Side-chain changes in a minibinder against a bacterial toxin

The target was a bacterial toxin, or one domain of it, with this sequence: MQKKCYFEFNQDKNIALLKEREISFEQVIALIEQDYVLNIQDHPNQGKYPNQKIYVVEIDGYCYLVSCVINEDKVFLKTIIPSRKATKEYIKAKGKKL

The starting binder had this sequence: VASDPNRLPLTPEDEETLRLNLEIFIRRFRRVRGDRAKARRLLARHEAVFDFFDRYYPVKGYAVFAFFEAAVRRYRRELQ

In silico complex, binder last:
Amino acid sequence: MQKKCYFEFNQDKNIALLKEREISFEQVIALIEQDYVLNIQDHPNQGKYPNQKIYVVEIDGYCYLVSCVINEDKVFLKTIIPSRKATKEYIKAKGKKL
Amino acid sequence: VASDPNRLPLTPEDEETLRLNLEIFIRRFRRVRGDRAKARRLLARHEAVFDFFDRYYPVKGYAVFAFFEAAVRRYRRELQ
């Protein structure tokens, strides 16, 4: 049984991400739909952002944190940030084991 | 009427993201072409991006989308 989510994002932000980091919300959505997410975390500031989640995804050997707001079946993707810390945690440690 | 009223065109911004995603795919594939495992993973990831555009956007009839499909098919064949 497959859940259906509606993904939304700001296209101007998406273009900036593509130009600055060569990543896009489309790439991230494809990973989420294919179940290639490494982890899902609450936003570290739950006091100010209680409905925000962070997807951890891998693209080309590097990890990215994808902040979003989830309301029922709607997921608004806010931004994508590269993470050296997550890369060390999820790629360098796990990739060497298998 | 120049266009079908039941068919919405891509916005200029959506078309730009499609073009940028294709350019990134081609560039990344050329970098990993010598590593078959990495190349296969990359192809699968960008084929999923292609499928996303095909599913959610009115991309039929756009040359950039046809180039995206051609790149997917060519690289898949190269890795066989």
């Amino acid at each position: 049984m497959q859940k259906k989510c509606y993904f939304e994002f700001n296209q101007d932000k998406n273009i900036a991400l593509l130009k600055e980091r060569e990543i896009s919300f489309e790439q991230v959505i494809a990973l989420i739909e294919q179940d290639y997410v490494l982890n899902i975390q609450d936003h570290p500031n739950q006091g100010k952002y209680p409905n925000q989640k962070i997807y951890v995804v891998e693209i080309d050997g590097y990890c990215y944190l994808v902040s979003c707001v989830i309301n029922e079946d709607k997921v608004f993707l806010k931004t994508i940030i590269p993470s050296r810390k997550a890369t060390k945690e999820y790629i360098k440690a796990k990739g060497k084991k298998l | 009427v120049a266009s079908d009223p039941n068919r919405l065109p891509l916005t200029p911004e959506d078309e730009e993201t499609l073009r940028l995603n294709l350019e990134i795919f081609i560039r990344r594939f050329r970098r990993v072409r010598g590593d078959r495992a990495k190349a296969r993973r990359l192809l699968a990831r960008h084929e999923a991006v292609f499928d996303f555009f095909d599913r959610y956007y009115p991309v039929k009839g756009y040359a950039v989308f046809a180039f995206f499909e051609a790149a997917v098919r060519r690289y898949r064949r190269e890795l066989q």

All structures and changes in binding described here were computed, not measured.

The first step modeled R27Y, and it appeared to impair binding severely. In the starting design, Arg27 on the binder's first helix formed a salt bridge with the target's Glu22. With tyrosine there, the binder could not be placed reliably on the target, so no new contacts could be read. Tyrosine has no positive charge to offer a glutamate, which may explain the loss. The starting design remained the parent, meaning the best design so far and the basis for the next change.

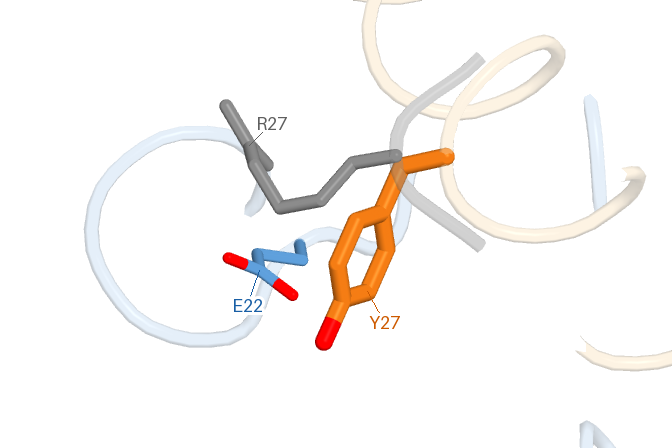
R27Y near the target's Glu22, with the old side chain in gray, the new one in orange and the target residue in blue. These views use one predicted model apiece and draw its polar contacts as dashes; the discussion ignores those that don't recur across predictions.

According to the prediction, R27H at the same position probably lowered affinity a great deal. Histidine only grazed the target's Glu22, and new packing of the binder's Ile24 against the target's Leu18 did not compensate. Histidine is shorter than arginine and mostly uncharged at neutral pH, so both replacements suggested that this site needed a long, positive side chain. Arg27 stayed.

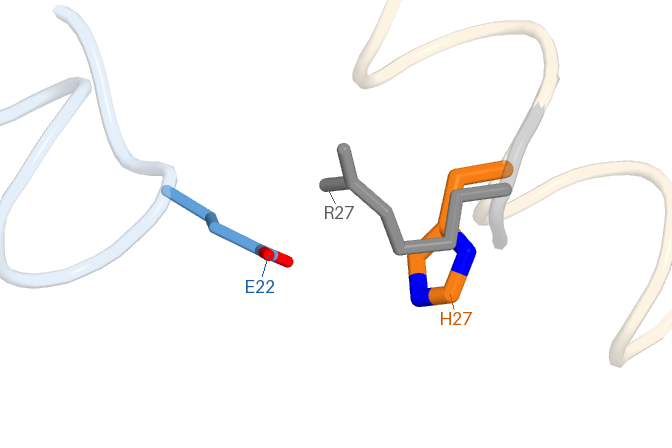
R27H beside the target's Glu22.

The binder bearing L42K was predicted to hold the target about as well as the parent. Leu42, on the binder's second helix, had no lasting contact with the target, whereas lysine formed a salt bridge with the target's Asp60. An added ion pair can bring little, perhaps because both charges must give up some water to form it. The change was not kept.

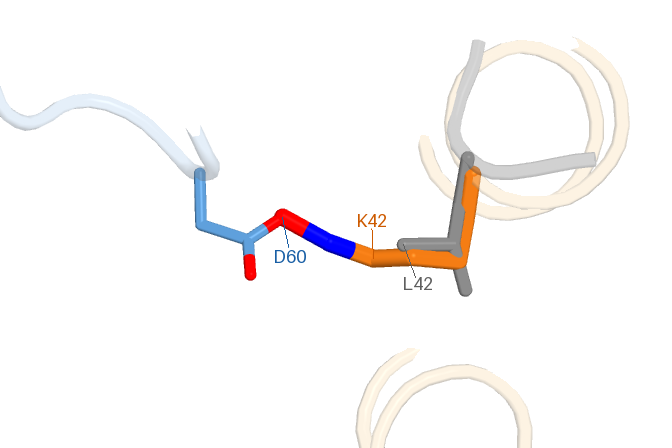
L42K beside the target's Asp60.

Carrying Y56R, the design was predicted to be a far stronger binder than the parent. Tyr56, on the binder's second helix, had not engaged the target consistently. Arginine formed a salt bridge with the target's Glu8 and a hydrogen bond to the backbone of its Phe7, both in a strand. The gain probably came from arginine's long reach and its charged tip, which can pair with an acid while also donating a hydrogen bond to a backbone carbonyl. This design became the parent.

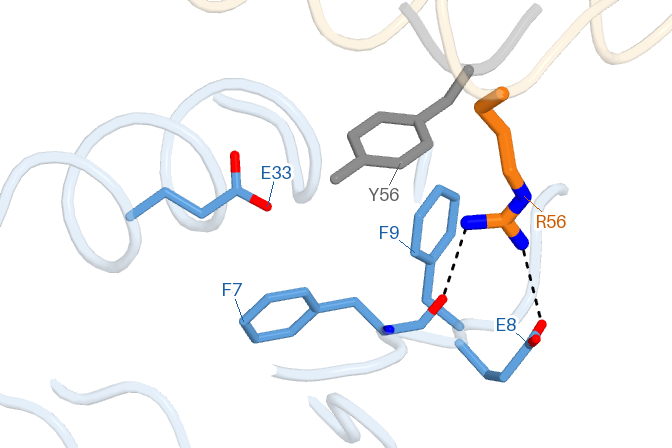
Y56R with the target's Phe7, Glu8, Phe9 and Glu33.

As a result of R28K, predicted affinity rose. Arg28, on the binder's first helix, had hydrogen-bonded to the target's Gln27 and Glu22 backbone and formed a salt bridge with its Asp60. Lysine gave up the Gln27 bond, kept the others and packed against Glu22 and Asp60. Nearby, the binder's Arg31 gained a salt bridge with Glu22, while the binder's Glu16, Ala48 and Tyr57 lost their respective interactions with the target's Lys19, Ala30 and Gln11. The slimmer lysine may have fitted better between the acidic residues, though so many shifts left the cause uncertain. R28K was carried forward with Y56R.

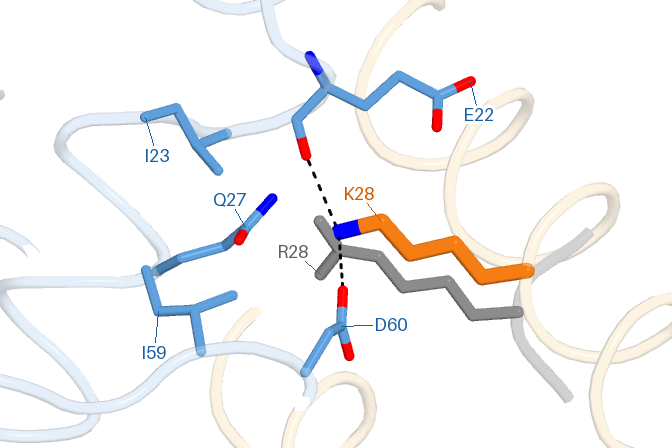
R28K among the target's Glu22, Ile23, Gln27, Ile59 and Asp60.

The next step modeled V1M, which appeared to leave binding essentially unaffected. Neither valine nor methionine, in the loop at the binder's amino terminus, stayed in contact with the target. The salt bridge from the binder's Glu16 to the target's Lys19 reappeared without evident benefit, and the parent kept Val1.

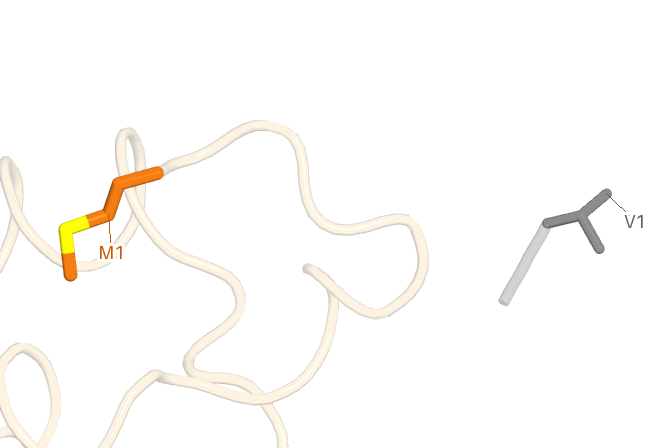
V1M, with the old binder laid onto the new pose and no target residue near enough to draw.

In the model, L20F probably lowered affinity for the target. Leu20, on the binder's first helix, lay against the target's Leu18 and Lys19, and phenylalanine lay against the same residues. The ring found no new partner, but the contacts did not explain why it fared worse. The change was dropped.

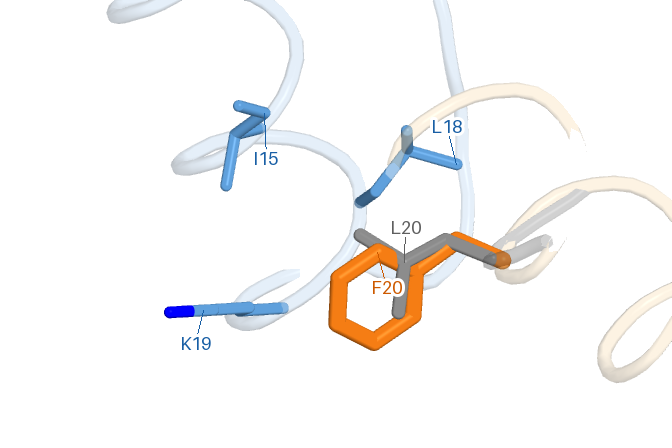
L20F with the target's Ile15, Leu18 and Lys19.

With F53N, the binder was expected to stick to the target far less well than the parent. Phe53, on the binder's second helix, had packed against the target's Glu26, which asparagine hardly reached. Even a charged residue such as glutamate has a nonpolar stem that a ring can cover, and losing that cover was the likely cost. The binder's Glu16 regained its salt bridge with the target's Lys19, but this was no substitute, and Phe53 stayed.

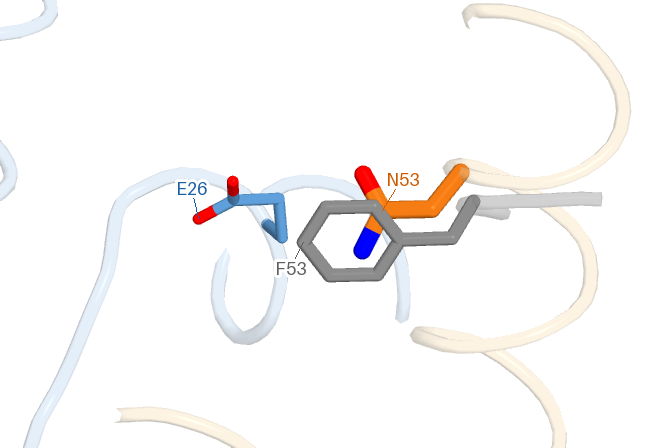
F53N beside the target's Glu26.

Carrying Y57F, the design was computed to be a weaker binder than the parent. Tyr57, in a binder loop, brushed the target's Phe9 and Gln11, while phenylalanine, lacking only the hydroxyl, made no persistent contact. Hydrogen bonds were also lost from the binder's Asn21 to the target's Glu26 and from the binder's Arg56 to the target's Phe7 backbone, although the binder's Glu16 salt bridge returned. The hydroxyl may have helped to seat this part of the interface. Tyr57 was retained.

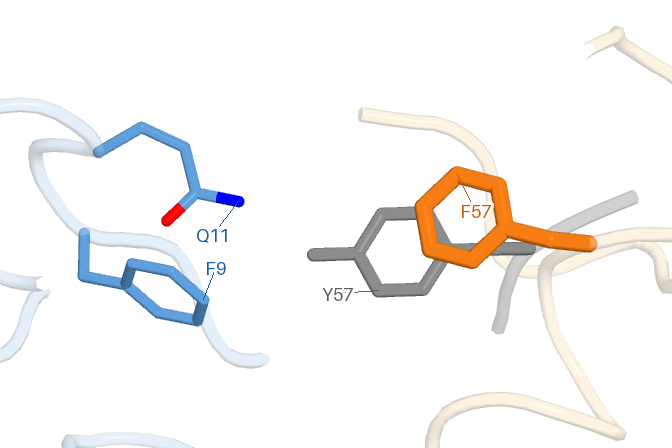
Y57F near the target's Phe9 and Gln11.

With T17E, a large amount of predicted affinity was lost. Thr17, on the binder's first helix, had hydrogen-bonded to the target's Gln11 and nestled against Gln11, Ile15 and Leu18. Glutamate hydrogen-bonded to the target's Gln11 and Asn14, but lost that packing and pressed its negative charge close to the target's Glu26. Elsewhere, the binder's Glu13 left the target's Ile15, the binder's Asn21 traded its bond to Glu26 for packing on Leu18, and the binder's Glu16 salt bridge returned. Charge repulsion and lost nonpolar contact probably outweighed the gains, and the change was rejected.

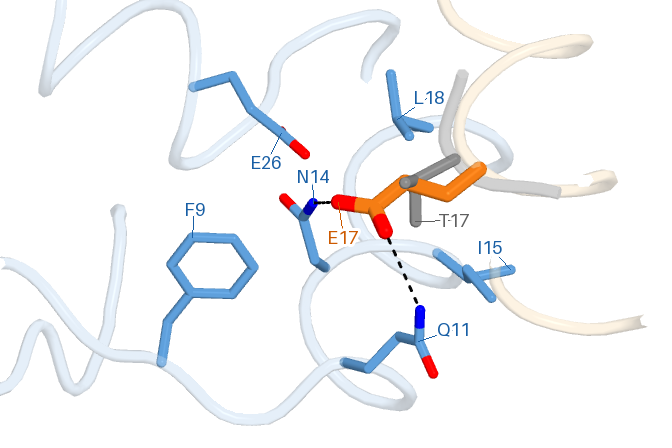
T17E among the target's Phe9, Gln11, Asn14, Ile15, Leu18 and Glu26.

When F52W was modeled, binding appeared about the same. Phe52, on the binder's second helix, rested on the target's Glu26 and Ile29, and the larger tryptophan also reached its Phe9. The binder's Glu16 salt bridge came back, but its Arg56 lost the hydrogen bond to the target's Phe7 backbone. The site seemed to accept either ring, with gains and losses perhaps canceling. The parent kept Phe52.

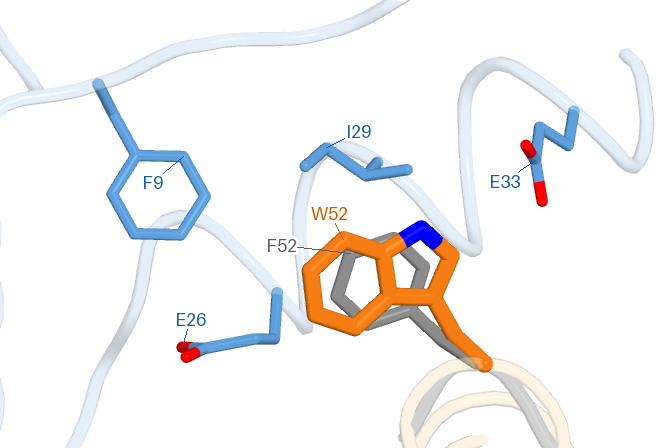
F52W with the target's Phe9, Glu26, Ile29 and Glu33.

Per the model, A48G probably boosted affinity. Both alanine and glycine at this position on the binder's second helix only skimmed the target's Ala30 and Gln34, so the differences lay with their neighbors. The backbone of the binder's Ala44 gained a hydrogen bond to Gln34. The binder's Arg45 gave up its salt bridge and backbone hydrogen bond with the target's Glu58, and instead packed against and hydrogen-bonded to the target's Gln27. Glycine usually makes a helix less stable, but removing the methyl group may have let this one settle more favorably on the target. A48G joined the parent.

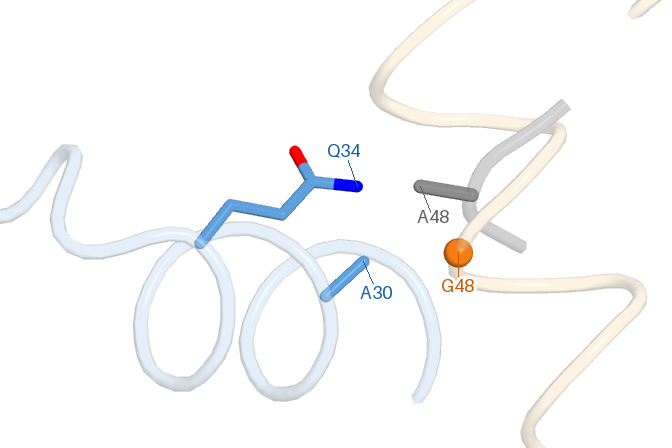
A48G near the target's Ala30 and Gln34.

The binder bearing L20Y was predicted to stick about as well as the parent. Like leucine, tyrosine lay against the target's Leu18 and Lys19. Since this ring was tolerated, bulk alone seemed a poor explanation for the earlier phenylalanine result, although the parent had changed in between. Leu20 stayed.

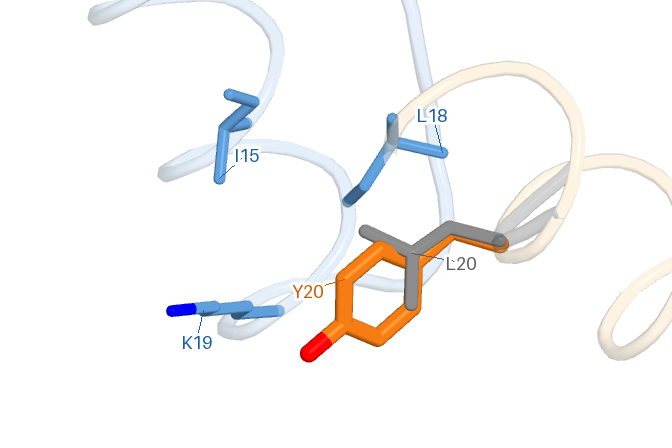
L20Y with the target's Ile15, Leu18 and Lys19.

Carrying H46T, the design was probably no different from the parent in predicted binding. His46, on the binder's second helix, made only glancing contact with the target's Gln27, and threonine made none that lasted. The binder's Arg45 also lost its hydrogen bond to Gln27, which suggested that this bond alone did not account for the benefit of A48G. The change was set aside.

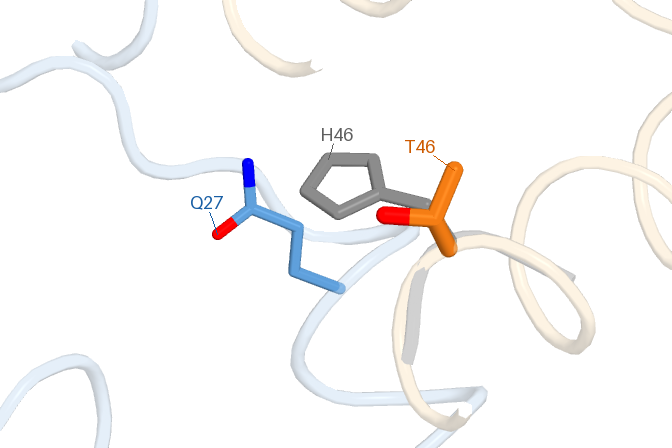
H46T near the target's Gln27.

As a result of L20A, predicted affinity was neither clearly gained nor lost. Alanine still touched the target's Leu18 but no longer reached its Lys19, and the binder's Ile24 also came away from Leu18. That so much of the side chain could go suggested that Leu20 contributed little, despite sitting in the interface. The parent was unchanged.

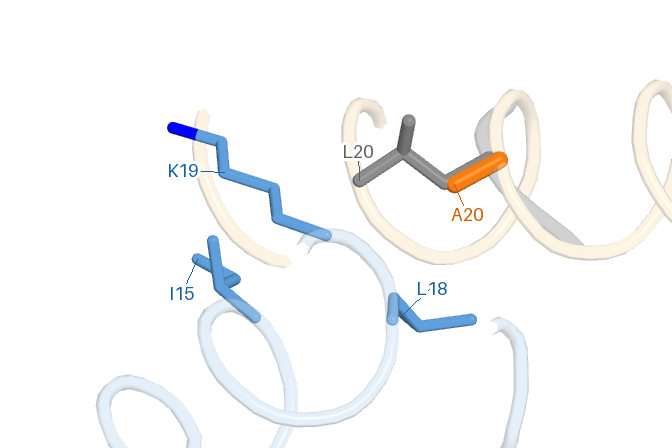
L20A with the target's Ile15, Leu18 and Lys19.

The following step modeled D14Q, and binding appeared largely unaffected. Asp14, on the binder's first helix, had hydrogen-bonded to the target's Gln11, which glutamine scarcely touched. The binder's Thr17 also lost its hydrogen bond and packing with Gln11, while the binder's Tyr57 gained a hydrogen bond to it. Gln11 seemed able to swap partners at little cost, and the change was not adopted.

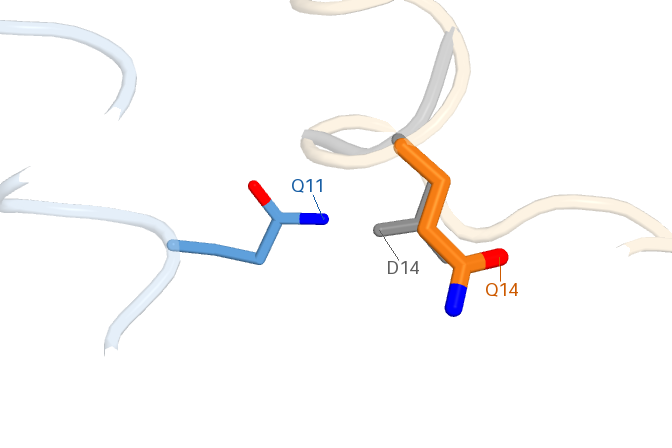
D14Q beside the target's Gln11.

By the prediction, R41P probably did not alter affinity. Neither arginine nor proline at this position on the binder's second helix held any regular contact with the target. Proline often disrupts helices, and the contacts did not show why it was tolerated here. Arg41 stayed.

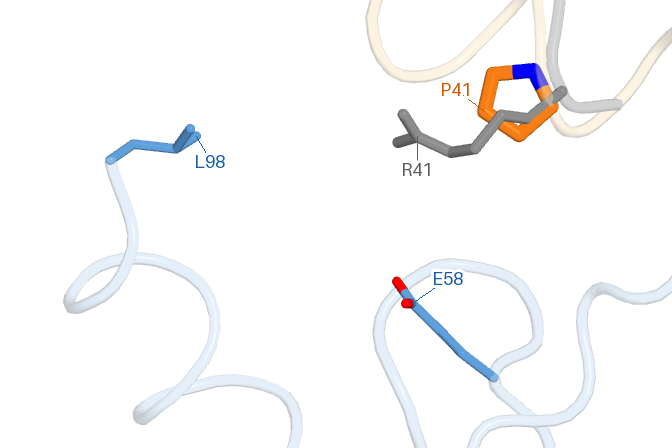
R41P with the target's Glu58 and Leu98.

The best design overall combined Y56R, R28K and A48G and was predicted, with a confidently modeled interface, to bind far better than the start. Its sequence was: VASDPNRLPLTPEDEETLRLNLEIFIRKFRRVRGDRAKARRLLARHEGVFDFFDRRYPVKGYAVFAFFEAAVRRYRRELQ

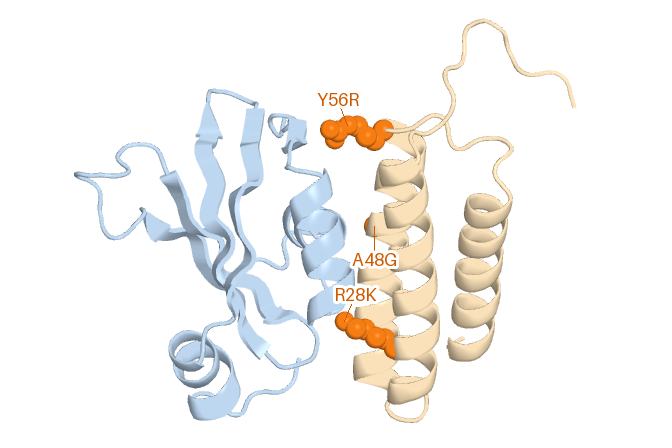
The whole final complex, with the target in pale blue, the binder in pale orange and the changes R28K, A48G and Y56R as orange spheres.

Taken together, the predictions favored a binder that met this target's acidic residues with long, positive side chains. On the binder's first helix, that meant Arg27 against the target's Glu22, supported by Arg31, and lysine rather than arginine at position 28, between the target's Glu22 and Asp60. On the second helix, it meant Arg56 reaching the target's Glu8 and Phe7 backbone. Positive charge did not help everywhere, as the extra salt bridge from binder position 42 showed.

The predictions also favored close packing around these charges: a small threonine at binder position 17 against the target's Gln11, Ile15 and Leu18, and phenylalanine at binder position 53 over the target's Glu26. Elsewhere on the binder, phenylalanine or tryptophan served at 52, glycine was preferred to alanine at 48, and tyrosine to phenylalanine at 57. Positions 1, 14, 41, 42 and 46 tolerated the changes tried, and position 20 accepted alanine or tyrosine but fared worse with phenylalanine. For predicted binding, the changes most worth avoiding were removing the positive charge at 27, replacing the ring at 53 with a small polar side chain, and placing an acid at 17, close to the target's Glu26.